# Fitting a nanobody to a nonpolar patch on an anti-sigma factor antagonist

A surface made largely of leucine, isoleucine and valine poses a problem of shape: these side chains offer no charges or hydrogen bonds to steer a partner into place. Such a patch, mostly helical and with a few polar residues, formed the site on this target, an anti-sigma factor antagonist from Streptomycetaceae. Every structure and outcome described here was computed, and none was measured.

Target sequence: MSPLSLTHRDTAAGPVLLVAGELDFVHAAELRRQVEGLVLHAGQCLVLDLSGVEFCDSTGITALLAARQHALAAEAEVVLAAVPAHLERILTIVGLVQVFTLRATAEDT

Starting nanobody: QLQLVESGGGLVQAGGSMRLSCAASRNVGDMLLGWHRQAPGKQRELVAKIFLDFPIYADSVKGRFTISRDNTKNTVYLQMNSLKVEDTAVYYCAALDLGTGKQYWGQGTQVTVSS

Here is the predicted structure of the unmutated complex.
């Protein structure tokens, strides 16, 4: 299992954050810090590319919810892109798949 | 390593209300908590589940039952209103550890709804 790795790029539609490795108790605070440091404007979309997530626990899910709240506070949207099957199963079991906007790929261009 | 103990079951008249409690032996704030029930001759079925502040209900109880939690007491509740005879079952508390996939069950509490 890999430690959390975060890679950020900006697009005209909003920031894209590639999330890879372990999104867990040890690492979730770094995701929250990076998202809180992002500048989001109204009408933009924060894309969280989850294709590289190897593990996610409840703390990791709480960090995803915090990212959603950050985007909503800026009148922006959040999208979870390329969610791995194991994480999508967890989101489904806990009833959060309806709370998030899920997209098959991070790329929309 | 996790114990779940239900209480609050018993006999109640149709149309009545009852509140079930489930005490956990340790912190369960990061788990998926829920209530299941099993009527005689039937398979155990989900009644309600809650993760953080996000509840989900079976269609048969929606609008009548409310799941809630008190993290300071490591307790999950099921408020059951407008009870029907078909709600008669053994009610089980459940906790799912999302990190390990381990499912924990209580011993169950009987709810009997008489007409």

Numbering runs sequentially along each chain, without an antibody scheme. In the binder's CDR2 loop, F51 lay against target S58, I61, V94 and L96, with F54 covering a neighbouring patch, while K49 hydrogen-bonded to the backbone of target I93. Binder L32 in CDR1 met target I93, and binder L98 in CDR3 met target V94. Each candidate was built from and compared with the best design so far, called the parent sequence. Mutations always refer to the binder.

## 1. Candidate F54L/I56L/L96I/G99L

Binder F54 rested on target L65, L96 and V99, and I56 on target G95; binder L96 and G99 grazed target I93 and F55, respectively. The combination was predicted to be very harmful. No reliable binding pose emerged; losing the aromatic ring may have contributed, but the mutations were not separated.

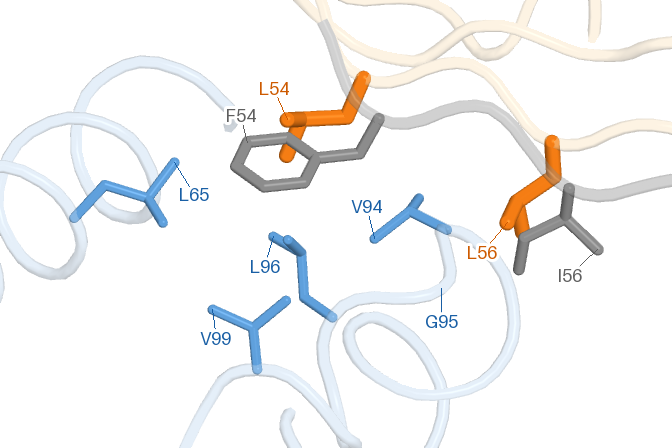
F54L and I56L near target L65, G95, L96 and V99, with old side chains gray, new ones orange and target residues blue. Dashes in these pictures mark polar contacts in a single prediction; the text follows the consensus of the predictions, so the two can differ.

## 2. Candidate F51V/I56R/L98V/G99E

Binder F51 spanned target S58, I61, V94 and L96, while binder I56, L98 and G99 met target G95, V94 and, faintly, F55. Computed binding went down sharply. The nanobody could not be placed with confidence, plausibly because nonpolar side chains shrank as charges arrived.

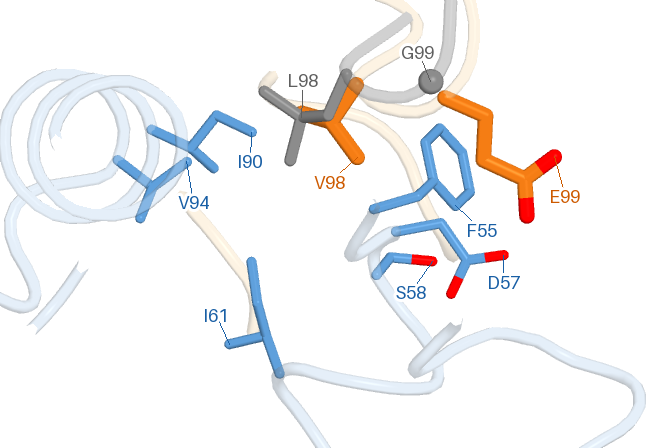
L98V and G99E, overlaid on the parent's pose, near target F55, D57 and V94.

## 3. Candidate L32A

Binder L32 leaned on target I93. Shortening it to alanine was predicted to be deleterious. A32 only brushed target V94, suggesting that a methyl group was too short to cover I93.

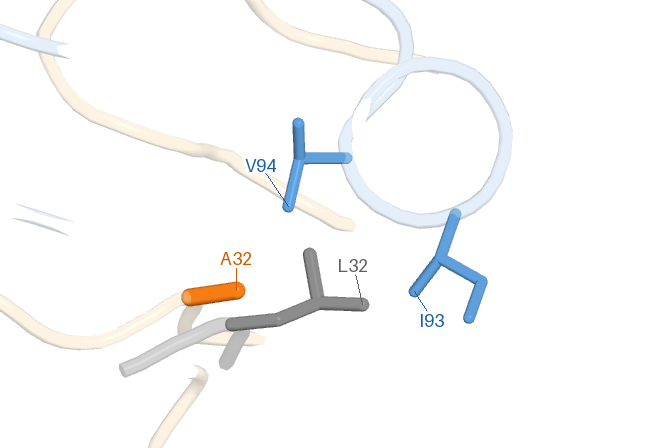
L32A beside target I93 and V94.

## 4. Candidate F54I

The ring of binder F54 covered target L65, L96 and V99. Isoleucine was predicted to be neutral and was not carried forward. It kept target L65 and L96 but lost V99, so an aromatic ring appeared dispensable here.

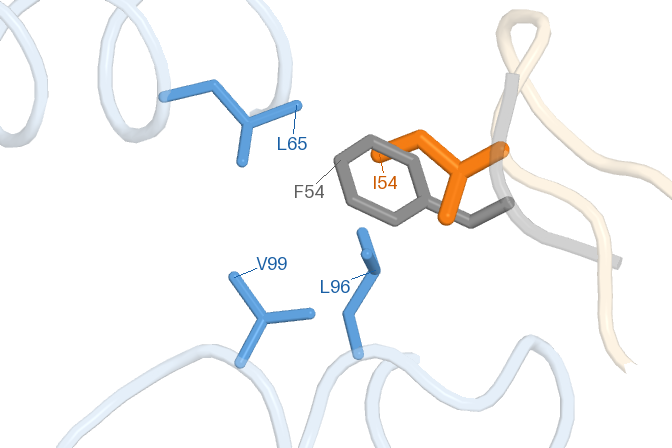
F54I against target L65, L96 and V99.

## 5. Candidate L32W

Tryptophan replaced the binder leucine that sat against target I93. The predicted effect was strongly negative, leaving no dependable pose. The indole was probably too bulky; together with the alanine result, this suggested a space suited to a medium-sized side chain.

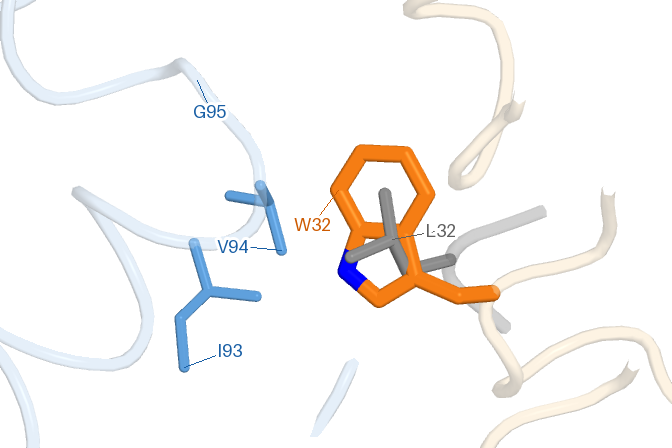
L32W near target I93, V94 and G95.

## 6. Candidate L32D/L52T/F54R/L96P

Binder L32 and, lightly, L96 touched target I93; binder L52 skimmed target T62 and L65, and F54 covered target L65, L96 and V99. This candidate came out far behind in the prediction. Its placement was uncertain. Burying charges against hydrocarbon is costly, and proline may also have distorted the backbone.

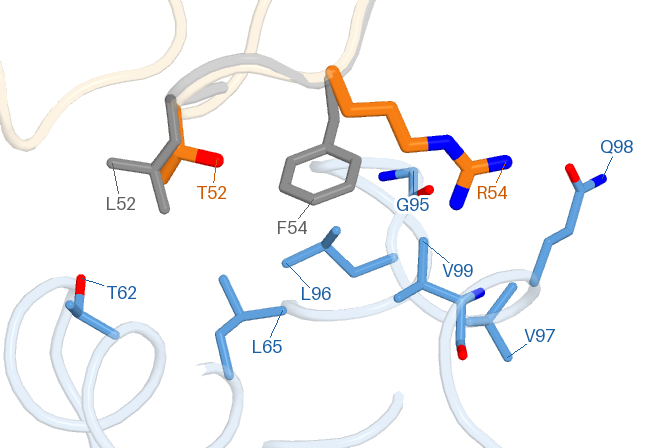
F54R and L52T, overlaid on the parent's pose, near target T62, L65, L96 and V99.

## 7. Candidate D30T/F51L/L96I/G99D

Binder F51 nestled among target S58, I61, V94 and L96, whereas binder D30, L96 and G99 only grazed target S58, I93 and F55, respectively. The mutations were predicted to be highly deleterious, and no convincing complex formed. Losing the well-packed F51 ring was a likely, though unproven, cause.

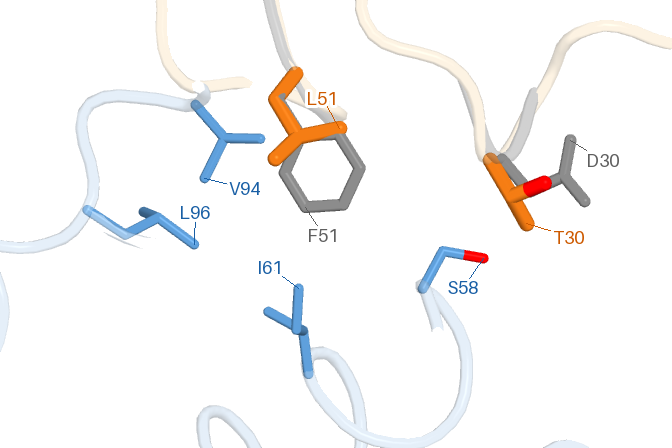
F51L and D30T, overlaid on the parent's pose, with target S58, I61, V94 and L96.

## 8. Candidate F51V/L52Y/I56Y/L98I

Binder F51 and L98 shared target V94, binder I56 met target G95, and binder L52 brushed target T62 and L65. Computed binding went far down, with no trustworthy pose. Added rings elsewhere apparently could not replace the one at position 51, or they caused crowding of their own.

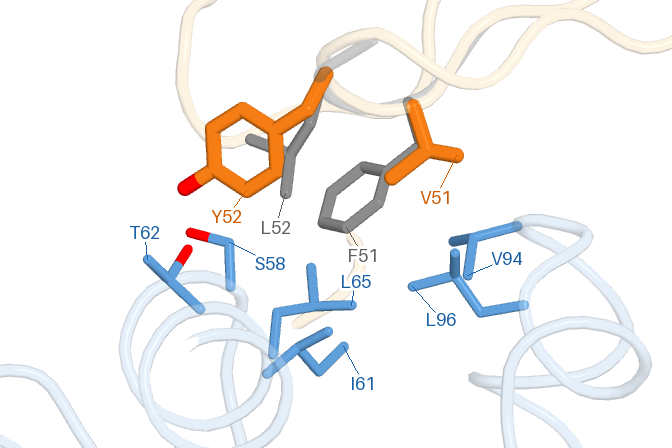
F51V and L52Y, overlaid on the parent's pose, near target I61, T62, L65 and V94.

## 9. Candidate D30W/F51L/L98Y/G99V

Binder F51 and L98 both pressed on target V94, while binder D30 and G99 just reached target S58 and F55. The predicted effect was severely negative, and the binding geometry was unresolved. Every candidate lacking F51 had fared badly, although each also carried other mutations.

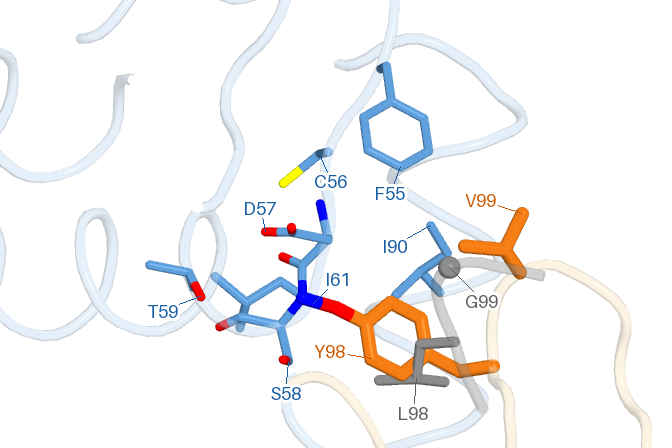
L98Y and G99V near target F55, D57, S58 and I90.

## 10. Candidate L98I

Binder L98, which rested on target V94, became its isomer isoleucine. The mutation was predicted to be beneficial and entered the parent sequence. I98 retained target V94 and added S58, perhaps because branching nearer the backbone fitted this edge better. The same mutation had been present in candidate 8, showing how a combination can hide a useful change.

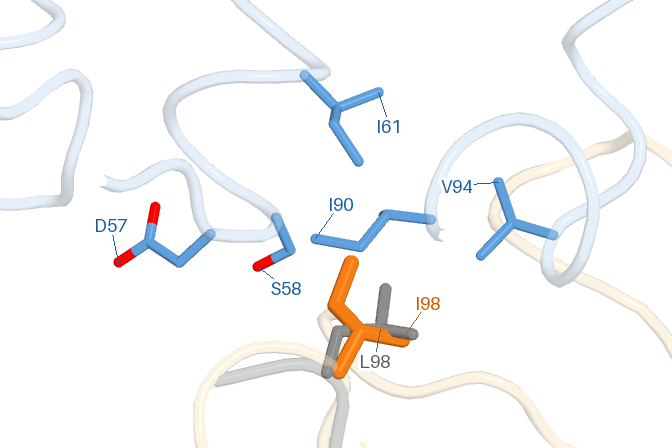
L98I among target D57, S58, I90 and V94.

## 11. Candidate L96F

Binder L96 made only glancing contact with target I93. Phenylalanine was predicted to be harmless but no improvement, so the parent sequence stayed. F96 settled onto target I93, while target V94 gained contact with binder L32 and lost it with I98. These shifts may have cancelled out.

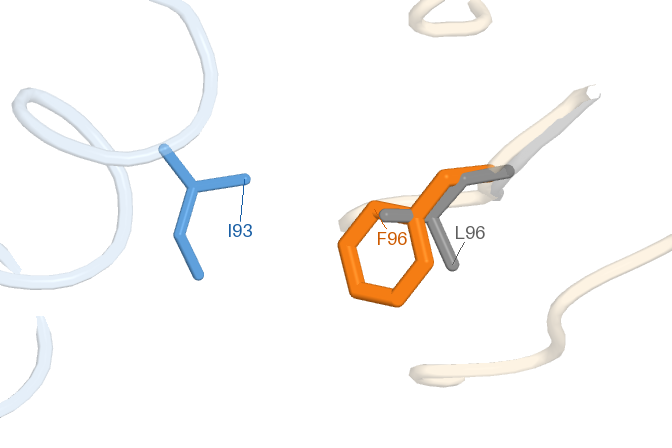
L96F beside target I93.

## 12. Candidate P55I/I56T

Binder P55 had no lasting target contact, and I56 lay on target G95. The pair came out ahead in the prediction and joined the parent sequence. Neither new residue held a contact, but binder I98 now reached target D57. Local contacts did not explain the gain; a change in CDR2 shape was one possibility.

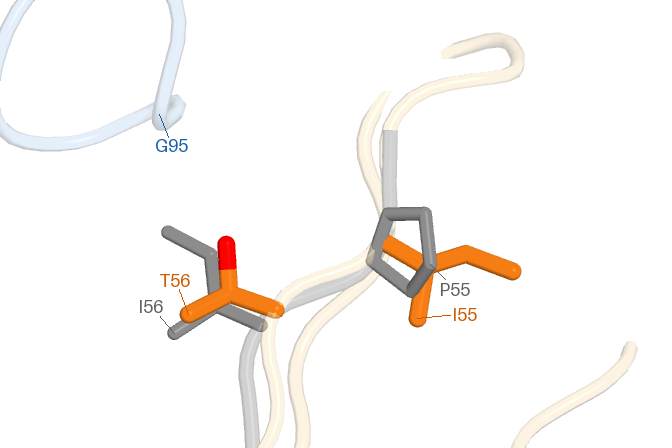
I56T and P55I with target G95.

## 13. Candidate I98R

Binder I98 now sat against target D57, I90 and V94. Arginine was predicted to be very harmful and gave no reliable pose. Although target D57 offered an opposite charge, a long, charged side chain probably fitted poorly beside nonpolar I90 and V94.

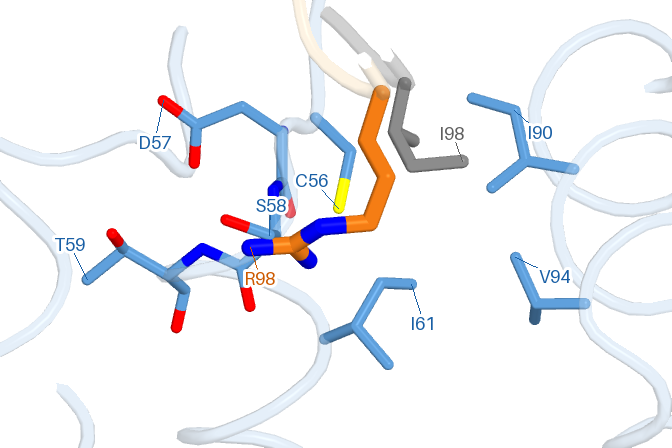
I98R, overlaid on the parent's pose, near target D57, I90 and V94.

## 14. Candidate T56V/L96F/I98L/Q103T

Binder I98 contacted target D57, I90 and V94, and binder L96 grazed target I93; T56 and Q103 had no stable partners on the target. Computed binding went down steeply. L98 lost target D57, F96 covered target I93, V56 skimmed target G95, and T103 remained unengaged. Reversing L98I probably contributed, but these modest contact changes did not explain so large a drop.

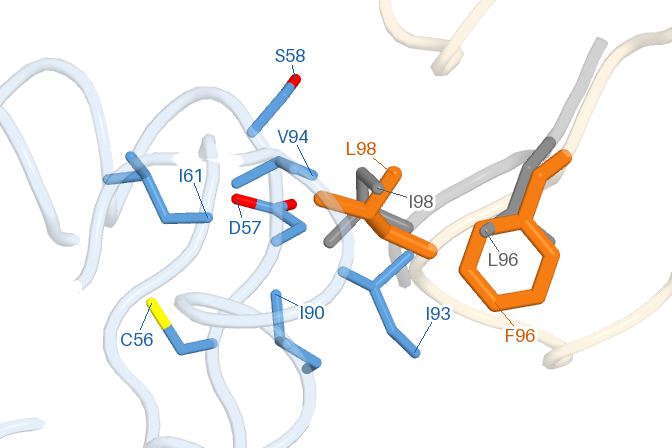
I98L and L96F near target D57, I90, I93 and V94.

## 15. Candidate L96F/T100S

Binder L96 lightly touched target I93, and binder T100 had no persistent contact. The pair was predicted to be neutral and was set aside. F96 again packed against target I93, but a backbone hydrogen bond from binder D30 to target S58 disappeared, possibly offsetting the gain.

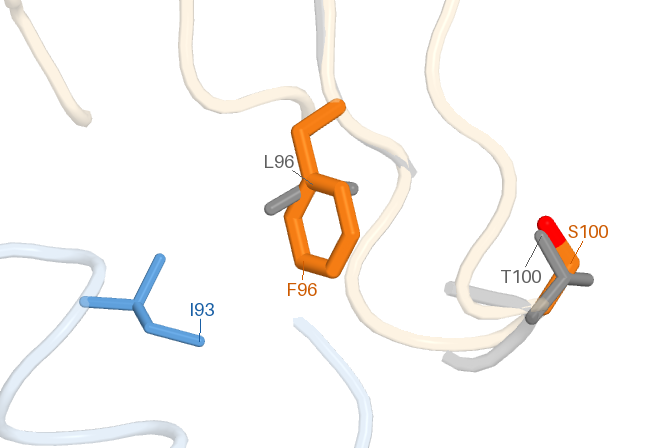
L96F and T100S with target I93.

## 16. Candidate L96F/T100S/K102E/Q103W

Binder L96 brushed target I93, while binder T100, K102 and Q103 lacked regular contacts. The predicted effect was positive, and this became the parent sequence. F96 and W103 both lay against target I93, S100 and E102 stayed unengaged, and the binder's D30 hydrogen bond was again lost. Comparison with candidate 15 pointed to K102E/Q103W. The tryptophan's broad nonpolar face was the likelier contributor, though a charge effect remained possible.

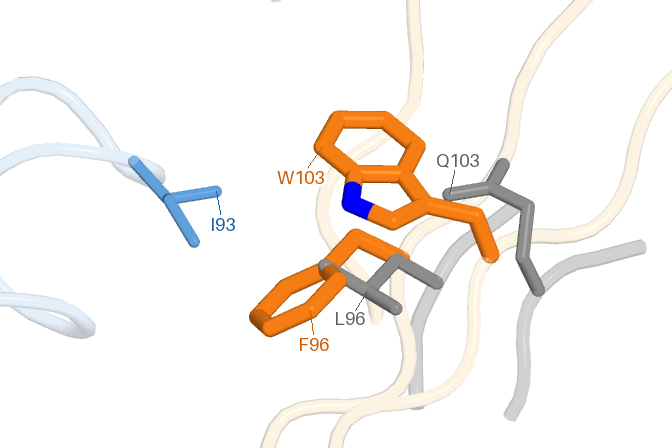
L96F and Q103W beside target I93.

## 17. Candidate G29A/W103T

Binder W103 rested on target I93, whereas binder G29 held no contact. This candidate came out behind in the prediction. Neither replacement engaged the target, which supported a role for the large ring at position 103, although G29A could have carried its own cost.

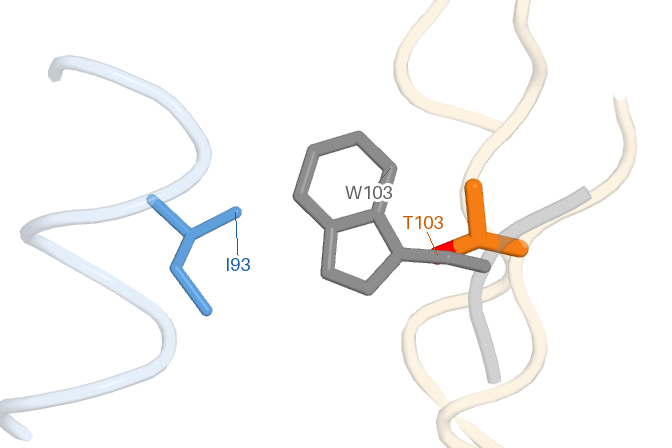
W103T near target I93.

## 18. Candidate L52F/F54L

Binder L52 skimmed target T62 and L65, and F54 spanned target L65, L96 and V99. Swapping them was predicted to be harmful. F52 reached target S58, L54 kept only target L96, and binder F51 lost target S58 and L96. The new ring may have displaced F51 while leucine left target L65 uncovered.

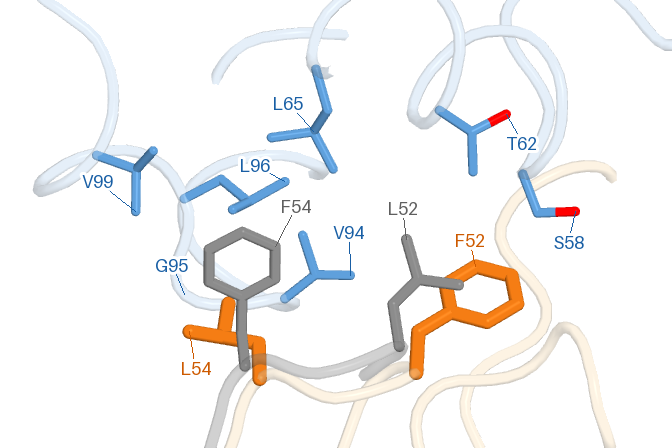
F54L and L52F near target S58, L65, L96 and V99.

## The resulting design and its lessons

Candidate 16 was the best overall, carrying P55I/I56T/L96F/L98I/T100S/K102E/Q103W. It came out far ahead of the starting nanobody in the prediction, with a confidently modelled interface.

Final sequence: QLQLVESGGGLVQAGGSMRLSCAASRNVGDMLLGWHRQAPGKQRELVAKIFLDFITYADSVKGRFTISRDNTKNTVYLQMNSLKVEDTAVYYCAAFDIGSGEWYWGQGTQVTVSS

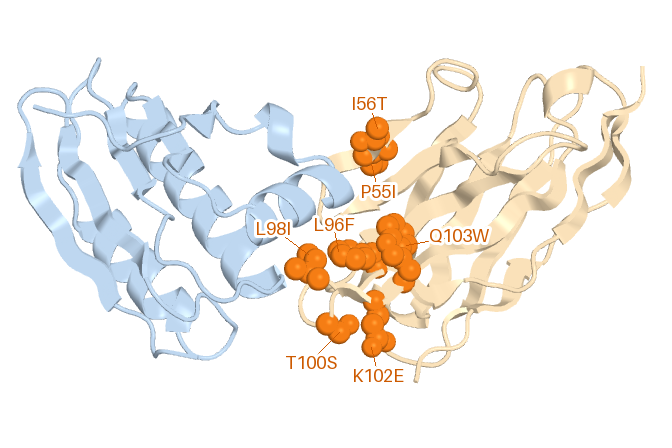
The final complex, with the target pale blue, the binder pale orange and side chains that differ from the start as orange spheres.

The predictions favored closely fitted nonpolar side chains. In CDR2, that meant phenylalanine at binder position 51, against target S58, I61, V94 and L96, and phenylalanine or isoleucine at 54, over target L65 and L96. Binder K49 kept its hydrogen bond to the target I93 backbone but was never varied. Binder I55 and T56 were favored as a pair, without steady contacts.

At binder position 98, isoleucine was preferred to leucine and finally met target D57, S58, I90 and V94. Around target I93, the favored arrangement was a medium-sized leucine at binder position 32 with rings at 96 and 103, although F96 alone was neutral.

The predictions argued against alanine or tryptophan at binder position 32, arginine at 98, and moving the ring from 54 to 52. They also disfavored combinations that removed F51 or put charges on the nonpolar patch.